Scientist: The target is a DUF1508 domain-containing protein from Betaproteobacteria.

Target sequence: MSASFQLKKSVDGQFYFSLRAADGLSVLRSETYTTLASARNGIESVRKNAGTESRYAFEKSANGKSYFNLKAANGQIIGSSPLYADPNGAKQAADTVRHHAATAPVHDA

Starting nanobody, numbered sequentially along the chain: QLQLVESGGGLVQAGGSMRLSCAASRNIIDYSMGWHRQAPGKQRELVAKIRDGRTNYADSVKGRFTISRDNTKNTVYLQMNSLKVEDTAVYYCAAIDLETWDYYWGQGTQVTVSS

Computed backbone of the complex, before any changes:
Amino acid sequence: MSASFQLKKSVDGQFYFSLRAADGLSVLRSETYTTLASARNGIESVRKNAGTESRYAFEKSANGKSYFNLKAANGQIIGSSPLYADPNGAKQAADTVRHHAATAPVHDA
Amino acid sequence: QLQLVESGGGLVQAGGSMRLSCAASRNIIDYSMGWHRQAPGKQRELVAKIRDGRTNYADSVKGRFTISRDNTKNTVYLQMNSLKVEDTAVYYCAAIDLETWDYYWGQGTQVTVSS
């Protein structure tokens, strides 16, 4: 019943992670990385940045749906939320990341 | 349910240009779209992707390849300029549903660059 990172390998042999909330829904997905070590560093970057409000950039898609990007200090996107039809969905997903990412365990899938 | 069909591949001389197209069976506006390639004996690799007007390219193709999309035609393009023999591969269109994160792949189109 707790949030967790899911560390995965894509069909092109690259690595990525998502943060799954306690209800089983994913709230953040990373870009892909060429090595497992880089993906693990990406998880640590999420943990370091999740508590800093200025690292969250709330956006609208071309269809007007809401999401956020979580950024590292250098401005690089380390993960993005799903698109939500309701802006409160994006805000709730960001709150999940903010409150739980620092302590969420990592599961290799 | 999303179907992706690539076209535009073929044989081209080094230094030449080619444009690949990827037709989607439905609206792609809420999708991240991309091109991947797989050369003989190698793993499939990301070439380019586009999401909300933001583009990303593999280092090996920067400055030579351009990804674009036409949402009114549900089509994604890869303009490939200054082609090299090492660009020879099967090119696959890919889509990620940004609401569900489901992945979809096309069947691929062969690009062969001769010297």

All structures and binding outcomes here are computed rather than measured.

Assuming the L98Y variant were built, would it bind better than the starting design?

Colleague: Probably not; it is predicted to fall far short. The binder's L98, in CDR3, rests against target L83, and their backbones share a hydrogen bond. With tyrosine, no reliable binding arrangement emerges. Tyrosine has the same backbone groups, so its larger ring may simply not fit where the chains come this close. The start remains the incumbent, the design to beat.

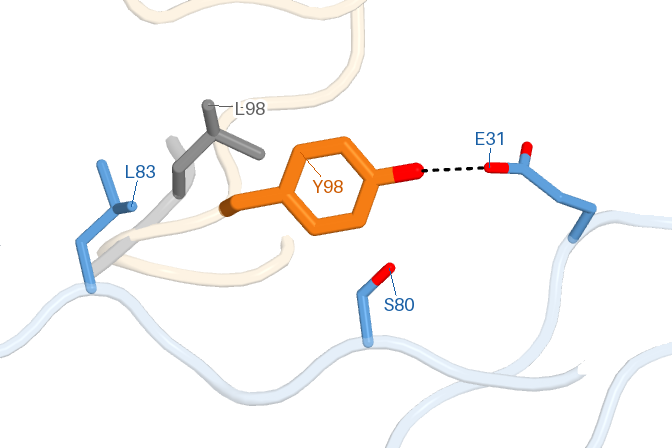
L98Y near target E31, S80 and L83, with the old side chain gray, the new one orange and target residues blue. The close-ups each come from a single predicted structure, whose polar contacts are dashed; the description keeps to bonds found in a majority of the models.

Scientist: In short, what is the expected effect of I96L?

Colleague: It is expected to enhance binding, and this variant becomes the incumbent. In CDR3, I96 has no lasting contact with the target, whereas leucine lies against target R29. The two are equal in size, but leucine branches farther from the backbone, which may help it reach the hydrocarbon stretch of the arginine.

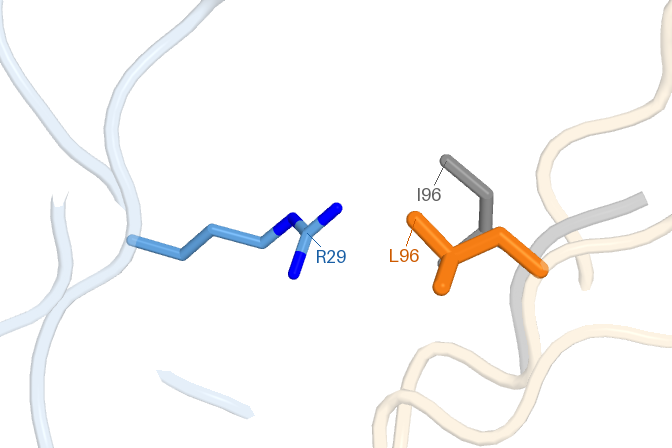
I96L beside target R29.

Scientist: Were the binder to carry W101Y, how would it fare?

Colleague: Likely worse than the incumbent. W101 in CDR3 covers target S26, L28, R29 and P82. Tyrosine loses L28 while adding hydrogen bonds to the backbone of target S80 and S81. A hydroxyl must shed water to enter an interface, and these bonds may not repay that cost.

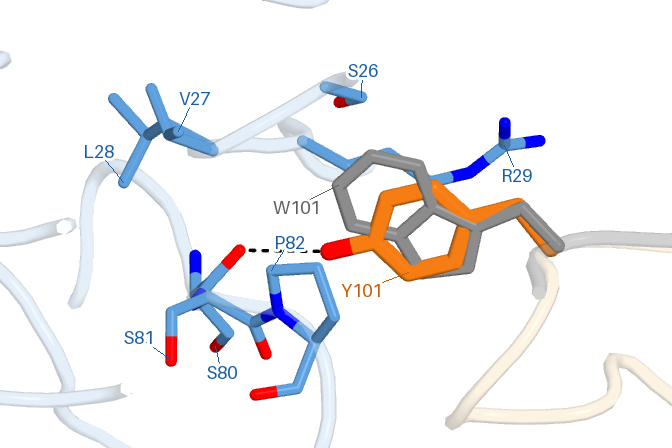
W101Y among target S26, L28, R29, S80, S81 and P82.

Scientist: Give me the expected outcome of D30W+Y103E.

Colleague: Binding is likely to be greatly impaired. D30 in CDR1 hydrogen-bonds to target N63, forms a salt bridge with target K65, and nestles against K65 and L83. Y103 in CDR3 only grazes target R29. The variant has no dependable docked structure. Replacing a small, well-connected acid with a bulky ring is a plausible cause, but this round cannot separate the substitutions.

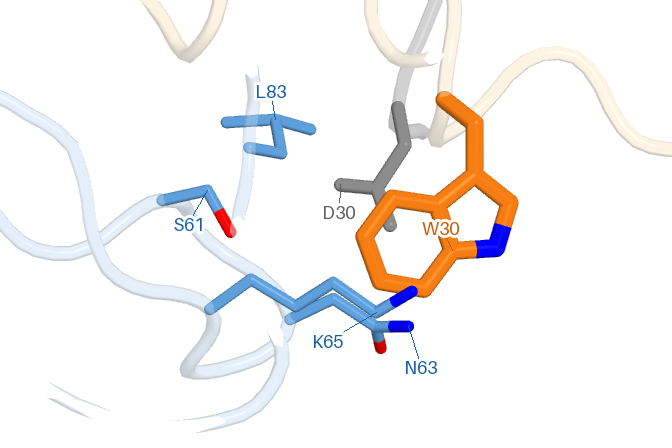
D30W near target S61, N63, K65 and L83.

Scientist: How does K49N alter the interaction?

Colleague: The predicted interaction is sharply diminished. K49 in CDR2 forms a salt bridge with target E31, and with asparagine the binder cannot be placed with confidence. Being shorter and neutral, asparagine presumably offers neither the reach nor the charge for that pairing.

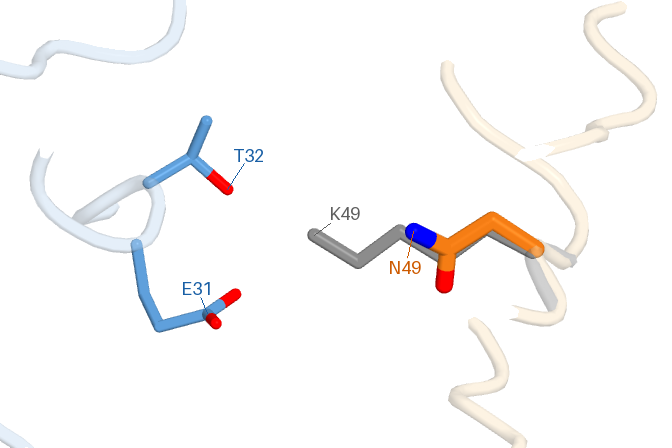
K49N laid onto the earlier design's pose, near target E31 and T32.

Scientist: If W101F were built, would it beat the incumbent?

Colleague: Most likely, yes, and it is carried forward with I96L. Phenylalanine keeps tryptophan's contacts with target S26, R29 and P82, and trades L28 for S81. Taken with the tyrosine result, this suggests that the patch suits a compact aromatic ring with no polar group.

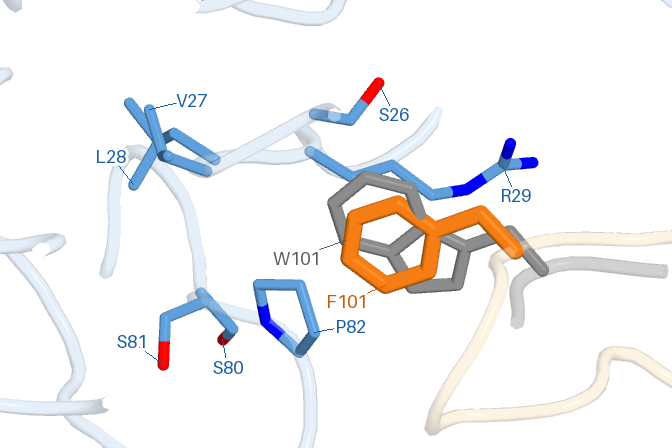
W101F among target S26, L28, R29, S81 and P82.

Scientist: What effect should I expect from Y103D?

Colleague: Essentially none on predicted binding, so the incumbent keeps Y103. The tyrosine only brushes target R29, and aspartate makes no persistent contact. Placing an acid in the neighbourhood of an arginine does not guarantee a salt bridge.

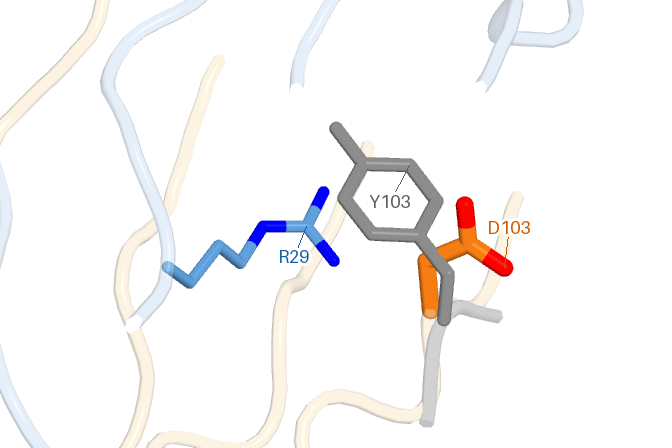
Y103D beside target R29.

Scientist: How would a binder carrying E99Q compare?

Colleague: Likely on par with the incumbent, which stays. E99 in CDR3 leans on target K65 and forms a salt bridge with it. Glutamine, similar in shape but neutral, keeps the contact without the bridge. That charge pair therefore seems to add little, perhaps because water competes well for both partners.

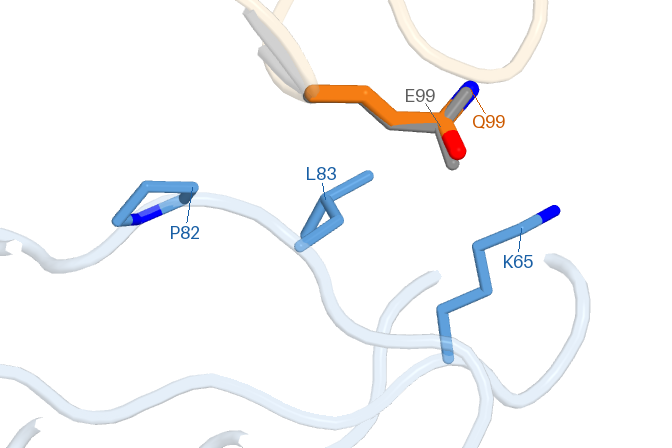
E99Q near target K65, P82 and L83.

Scientist: Report the expected outcome of T100G+F101W.

Colleague: Likely far weaker binding than the incumbent's. T100 in CDR3 has no stable target contact, while F101 sits against target S26, R29, S81 and P82. The variant finds no convincing position on the target. Since it restores tryptophan, it differs only by T100G from the earlier I96L incumbent, which does dock. That points to glycine, whose flexibility may unsettle the loop.

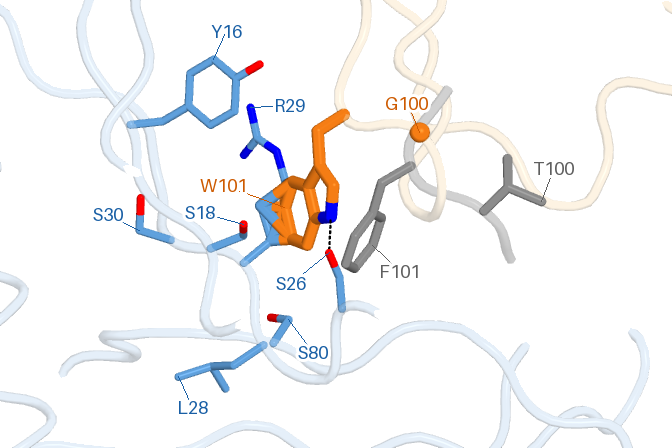
T100G+F101W with target Y16, S26, L28, R29 and S80.

Scientist: What does D30W+L98Y do to the interaction?

Colleague: It is predicted to weaken it severely. In the incumbent, D30 engages target N63 and K65, and both D30 and L98 touch target L83. With both enlarged, the modelled complex is too uncertain to read. L98Y alone is already very damaging in the starting design, and this combination shows no sign of rescue.

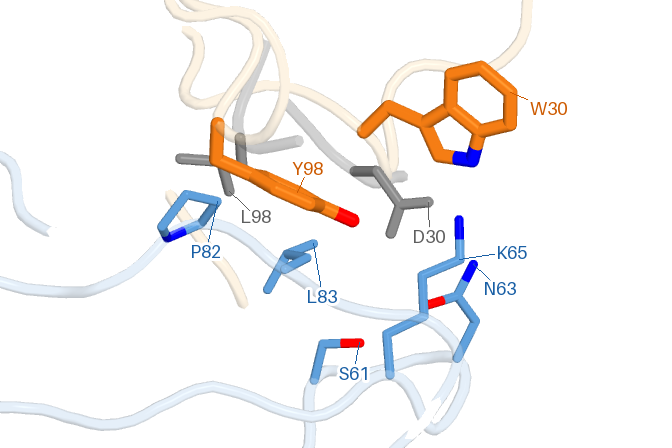
D30W+L98Y laid onto the earlier design's pose, near target N63, K65, P82 and L83.

Scientist: Would an L96Y+Y103W variant outdo the incumbent?

Colleague: Probably not; its predicted binding is far worse. The binder's L96 rests on target R29 and Y103 skims the same residue, but the variant has no trustworthy bound arrangement. Two larger rings may crowd the arginine, though either substitution could be responsible alone.

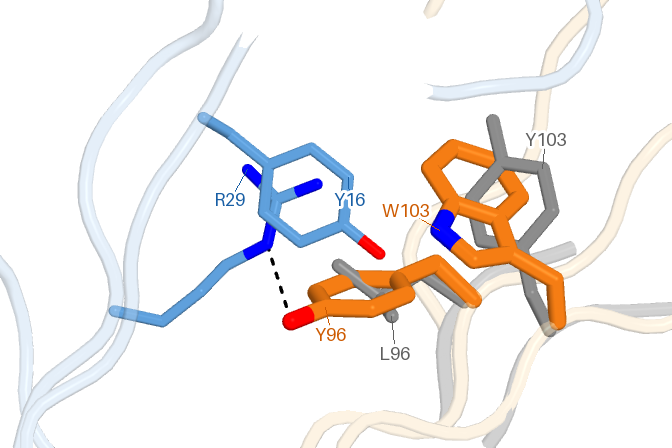
L96Y+Y103W near target Y16 and R29.

Scientist: Briefly, what should D30Q do to binding?

Colleague: It is expected to diminish binding greatly. Glutamine still touches target L83 and hydrogen-bonds to target K65, but aspartate's salt bridge to K65 and hydrogen bond to N63 are gone. This site seems to need a short acid. Compare E99Q, which loses a bridge to the same lysine at no evident cost.

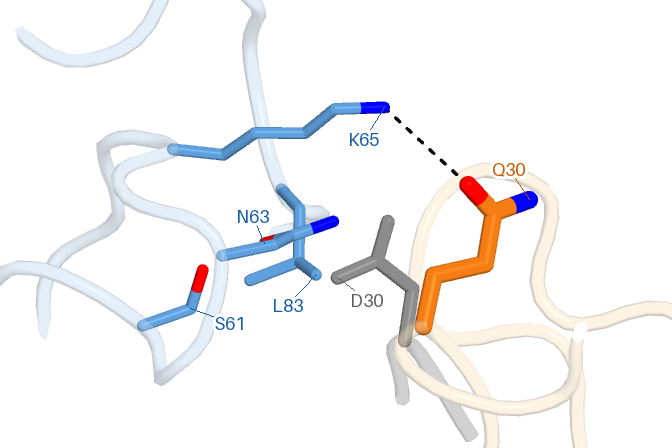
D30Q near target S61, N63, K65 and L83.

Scientist: Were the binder to carry L98V+F101T, how would it do?

Colleague: Likely much worse than the incumbent. L98 meets target L83, and F101 spans target S26, R29, S81 and P82. With both shortened, no clear binding mode is found. Valine and threonine offer less surface and branch next to the backbone, so packing or loop shape could suffer. Their separate shares are unknown.

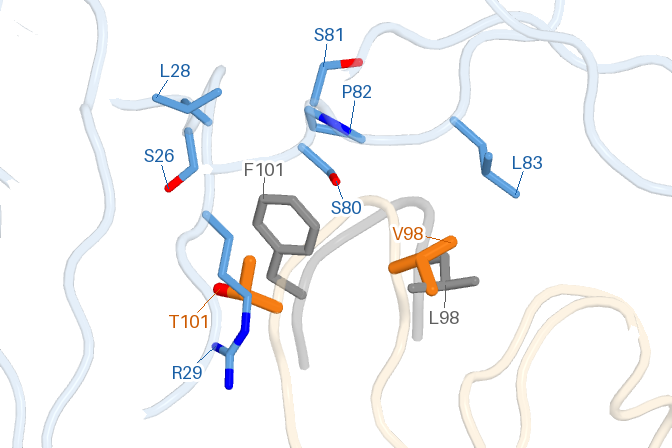
L98V+F101T laid onto the earlier design's pose, near target S26, R29, S81, P82 and L83.

Scientist: What is the expected outcome of S32E+E99V?

Colleague: Binding is likely improved, and both substitutions enter the incumbent. S32 in CDR1 has no regular target contact, and glutamate there lies near target E31, a like charge. At binder position 99, valine gives up the contact and salt bridge with target K65 and only lightly touches target P82 and L83. These contacts do not explain the gain, and neither substitution can be credited alone.

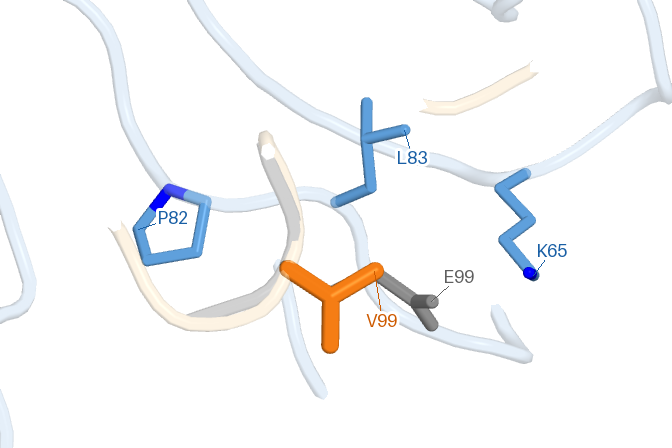
E99V near target K65, P82 and L83.

Scientist: How does F101Y change the interaction in this background?

Colleague: The computed interaction is greatly diminished. Tyrosine retains phenylalanine's contacts with target S26, R29 and P82, but stops packing against S81 and hydrogen-bonds to the backbone of S80. The side chains differ only by a hydroxyl, which strengthens the inference that a polar tip is unwelcome here even when it finds a partner.

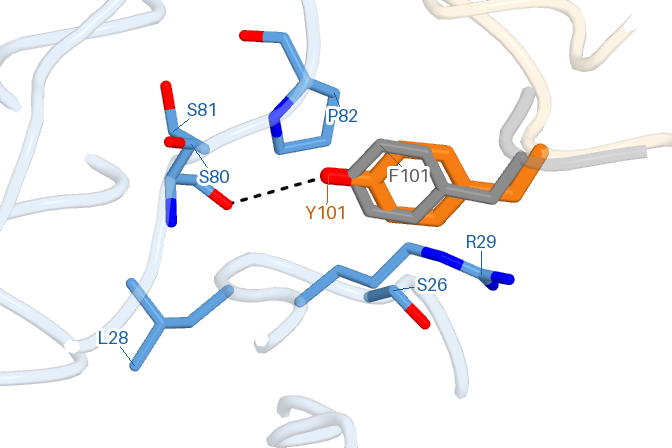
F101Y among target S26, R29, S80, S81 and P82.

Scientist: Assuming K49T were made, would it bind better than the incumbent?

Colleague: Probably not; it is predicted to fall short. Lysine's salt bridge to target E31 disappears, and threonine makes no consistent contact in its place. Both short, neutral replacements do worse than lysine, which suggests that a long, positive side chain matters here.

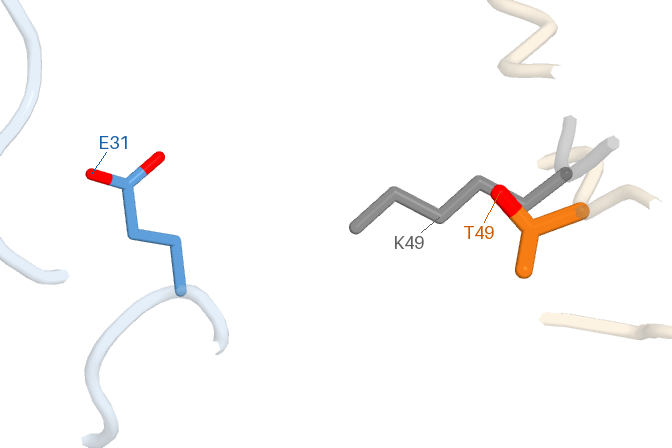
K49T beside target E31.

Scientist: What is the short answer on I29F+L96V?

Colleague: Expect a large drop in binding. I29 in CDR1 fits against target A62 and N63, whereas phenylalanine hardly reaches N63. Valine at binder position 96 keeps only a trace of leucine's contact with target R29. The binder's Y103 gains a contact with target Y16 and a hydrogen bond to R29, but these apparently cannot offset the looser fit. Either substitution may dominate.

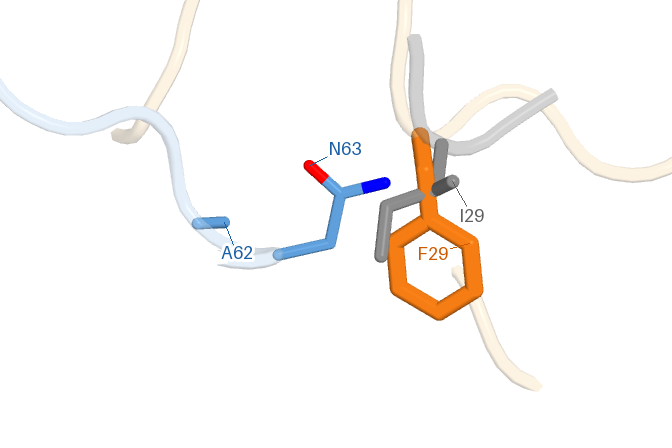
I29F near target A62 and N63.

Scientist: How would the binder fare with D52A+R54Y?

Colleague: Likely far worse than the incumbent. Both positions are in CDR2. D52 hydrogen-bonds to the backbone of target A62, while alanine can only rest against that residue. R54 has glancing contacts with target Y67 and I77, which tyrosine does not maintain. Binder I29 also loses target A62, and binder R51 loses target Y67, so the pair may shift this whole side of the interface.

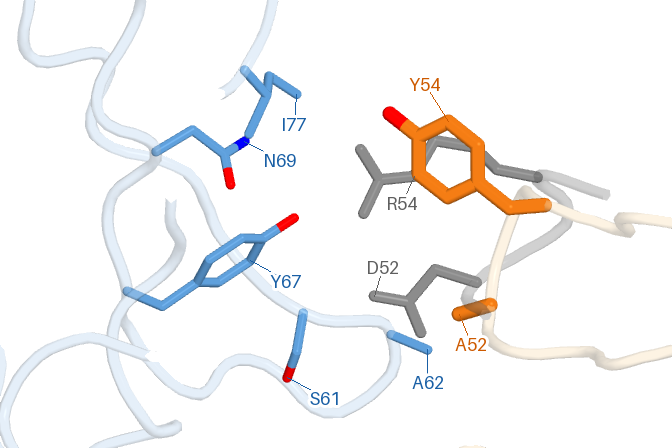
D52A+R54Y near target S61, A62, Y67, N69 and I77.

Scientist: Give the expected outcome of D30N+L96E.

Colleague: Binding is likely to be severely impaired. Asparagine keeps D30's hydrogen bond to target N63 and its contacts with target K65 and L83, but loses the salt bridge. E96 still lies along target R29 and adds a salt bridge to it. Elsewhere, binder K49 loses its bridge to target E31, and binder I29 parts from target A62. The new charge pair does not appear to cover those losses, though this round isolates neither substitution.

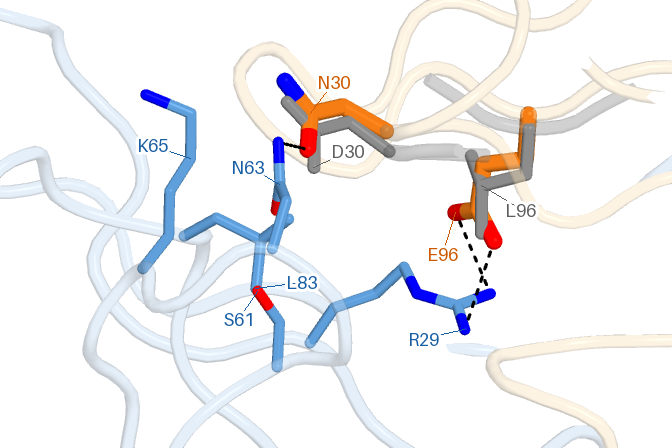
D30N+L96E with target R29, N63, K65 and L83.

Scientist: Which design comes out best overall?

Colleague: The one carrying S32E+I96L+E99V+W101F. It is predicted to bind far better than the start, and its interface is modelled with confidence.

Its sequence is: QLQLVESGGGLVQAGGSMRLSCAASRNIIDYEMGWHRQAPGKQRELVAKIRDGRTNYADSVKGRFTISRDNTKNTVYLQMNSLKVEDTAVYYCAALDLVTFDYYWGQGTQVTVSS

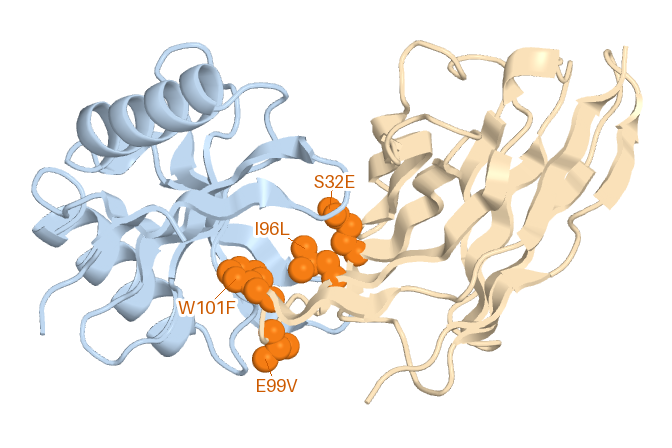
The whole final complex, with the target pale blue, the binder pale orange and the side chains that differ from the start as orange spheres.

Scientist: What does this target want from a binder?

Colleague: The predictions favor closely fitting, nonpolar side chains in CDR3: leucine at 96 against target R29, leucine at 98 against target L83 with their backbones hydrogen-bonded, and phenylalanine at 101 across target S26, R29, S81 and P82.

They also favor particular polar partners: a short acid at binder position 30 for target N63 and K65, and lysine at 49 for target E31. The binder's I29 and D52, both meeting target A62, look worth keeping, although they are changed only in pairs. Binder R44, R51 and W105 touch target D12, Y67 and V11 respectively, but their importance is untested. There seems to be more freedom at binder positions 32, 99 and 103.

The predictions argue against tyrosine at 98 or 101, glycine at 100, and removing the charge at 30 or 49. They also caution against giving up a good fit for an extra hydrogen bond or salt bridge, since several variants gain one and are still expected to bind worse.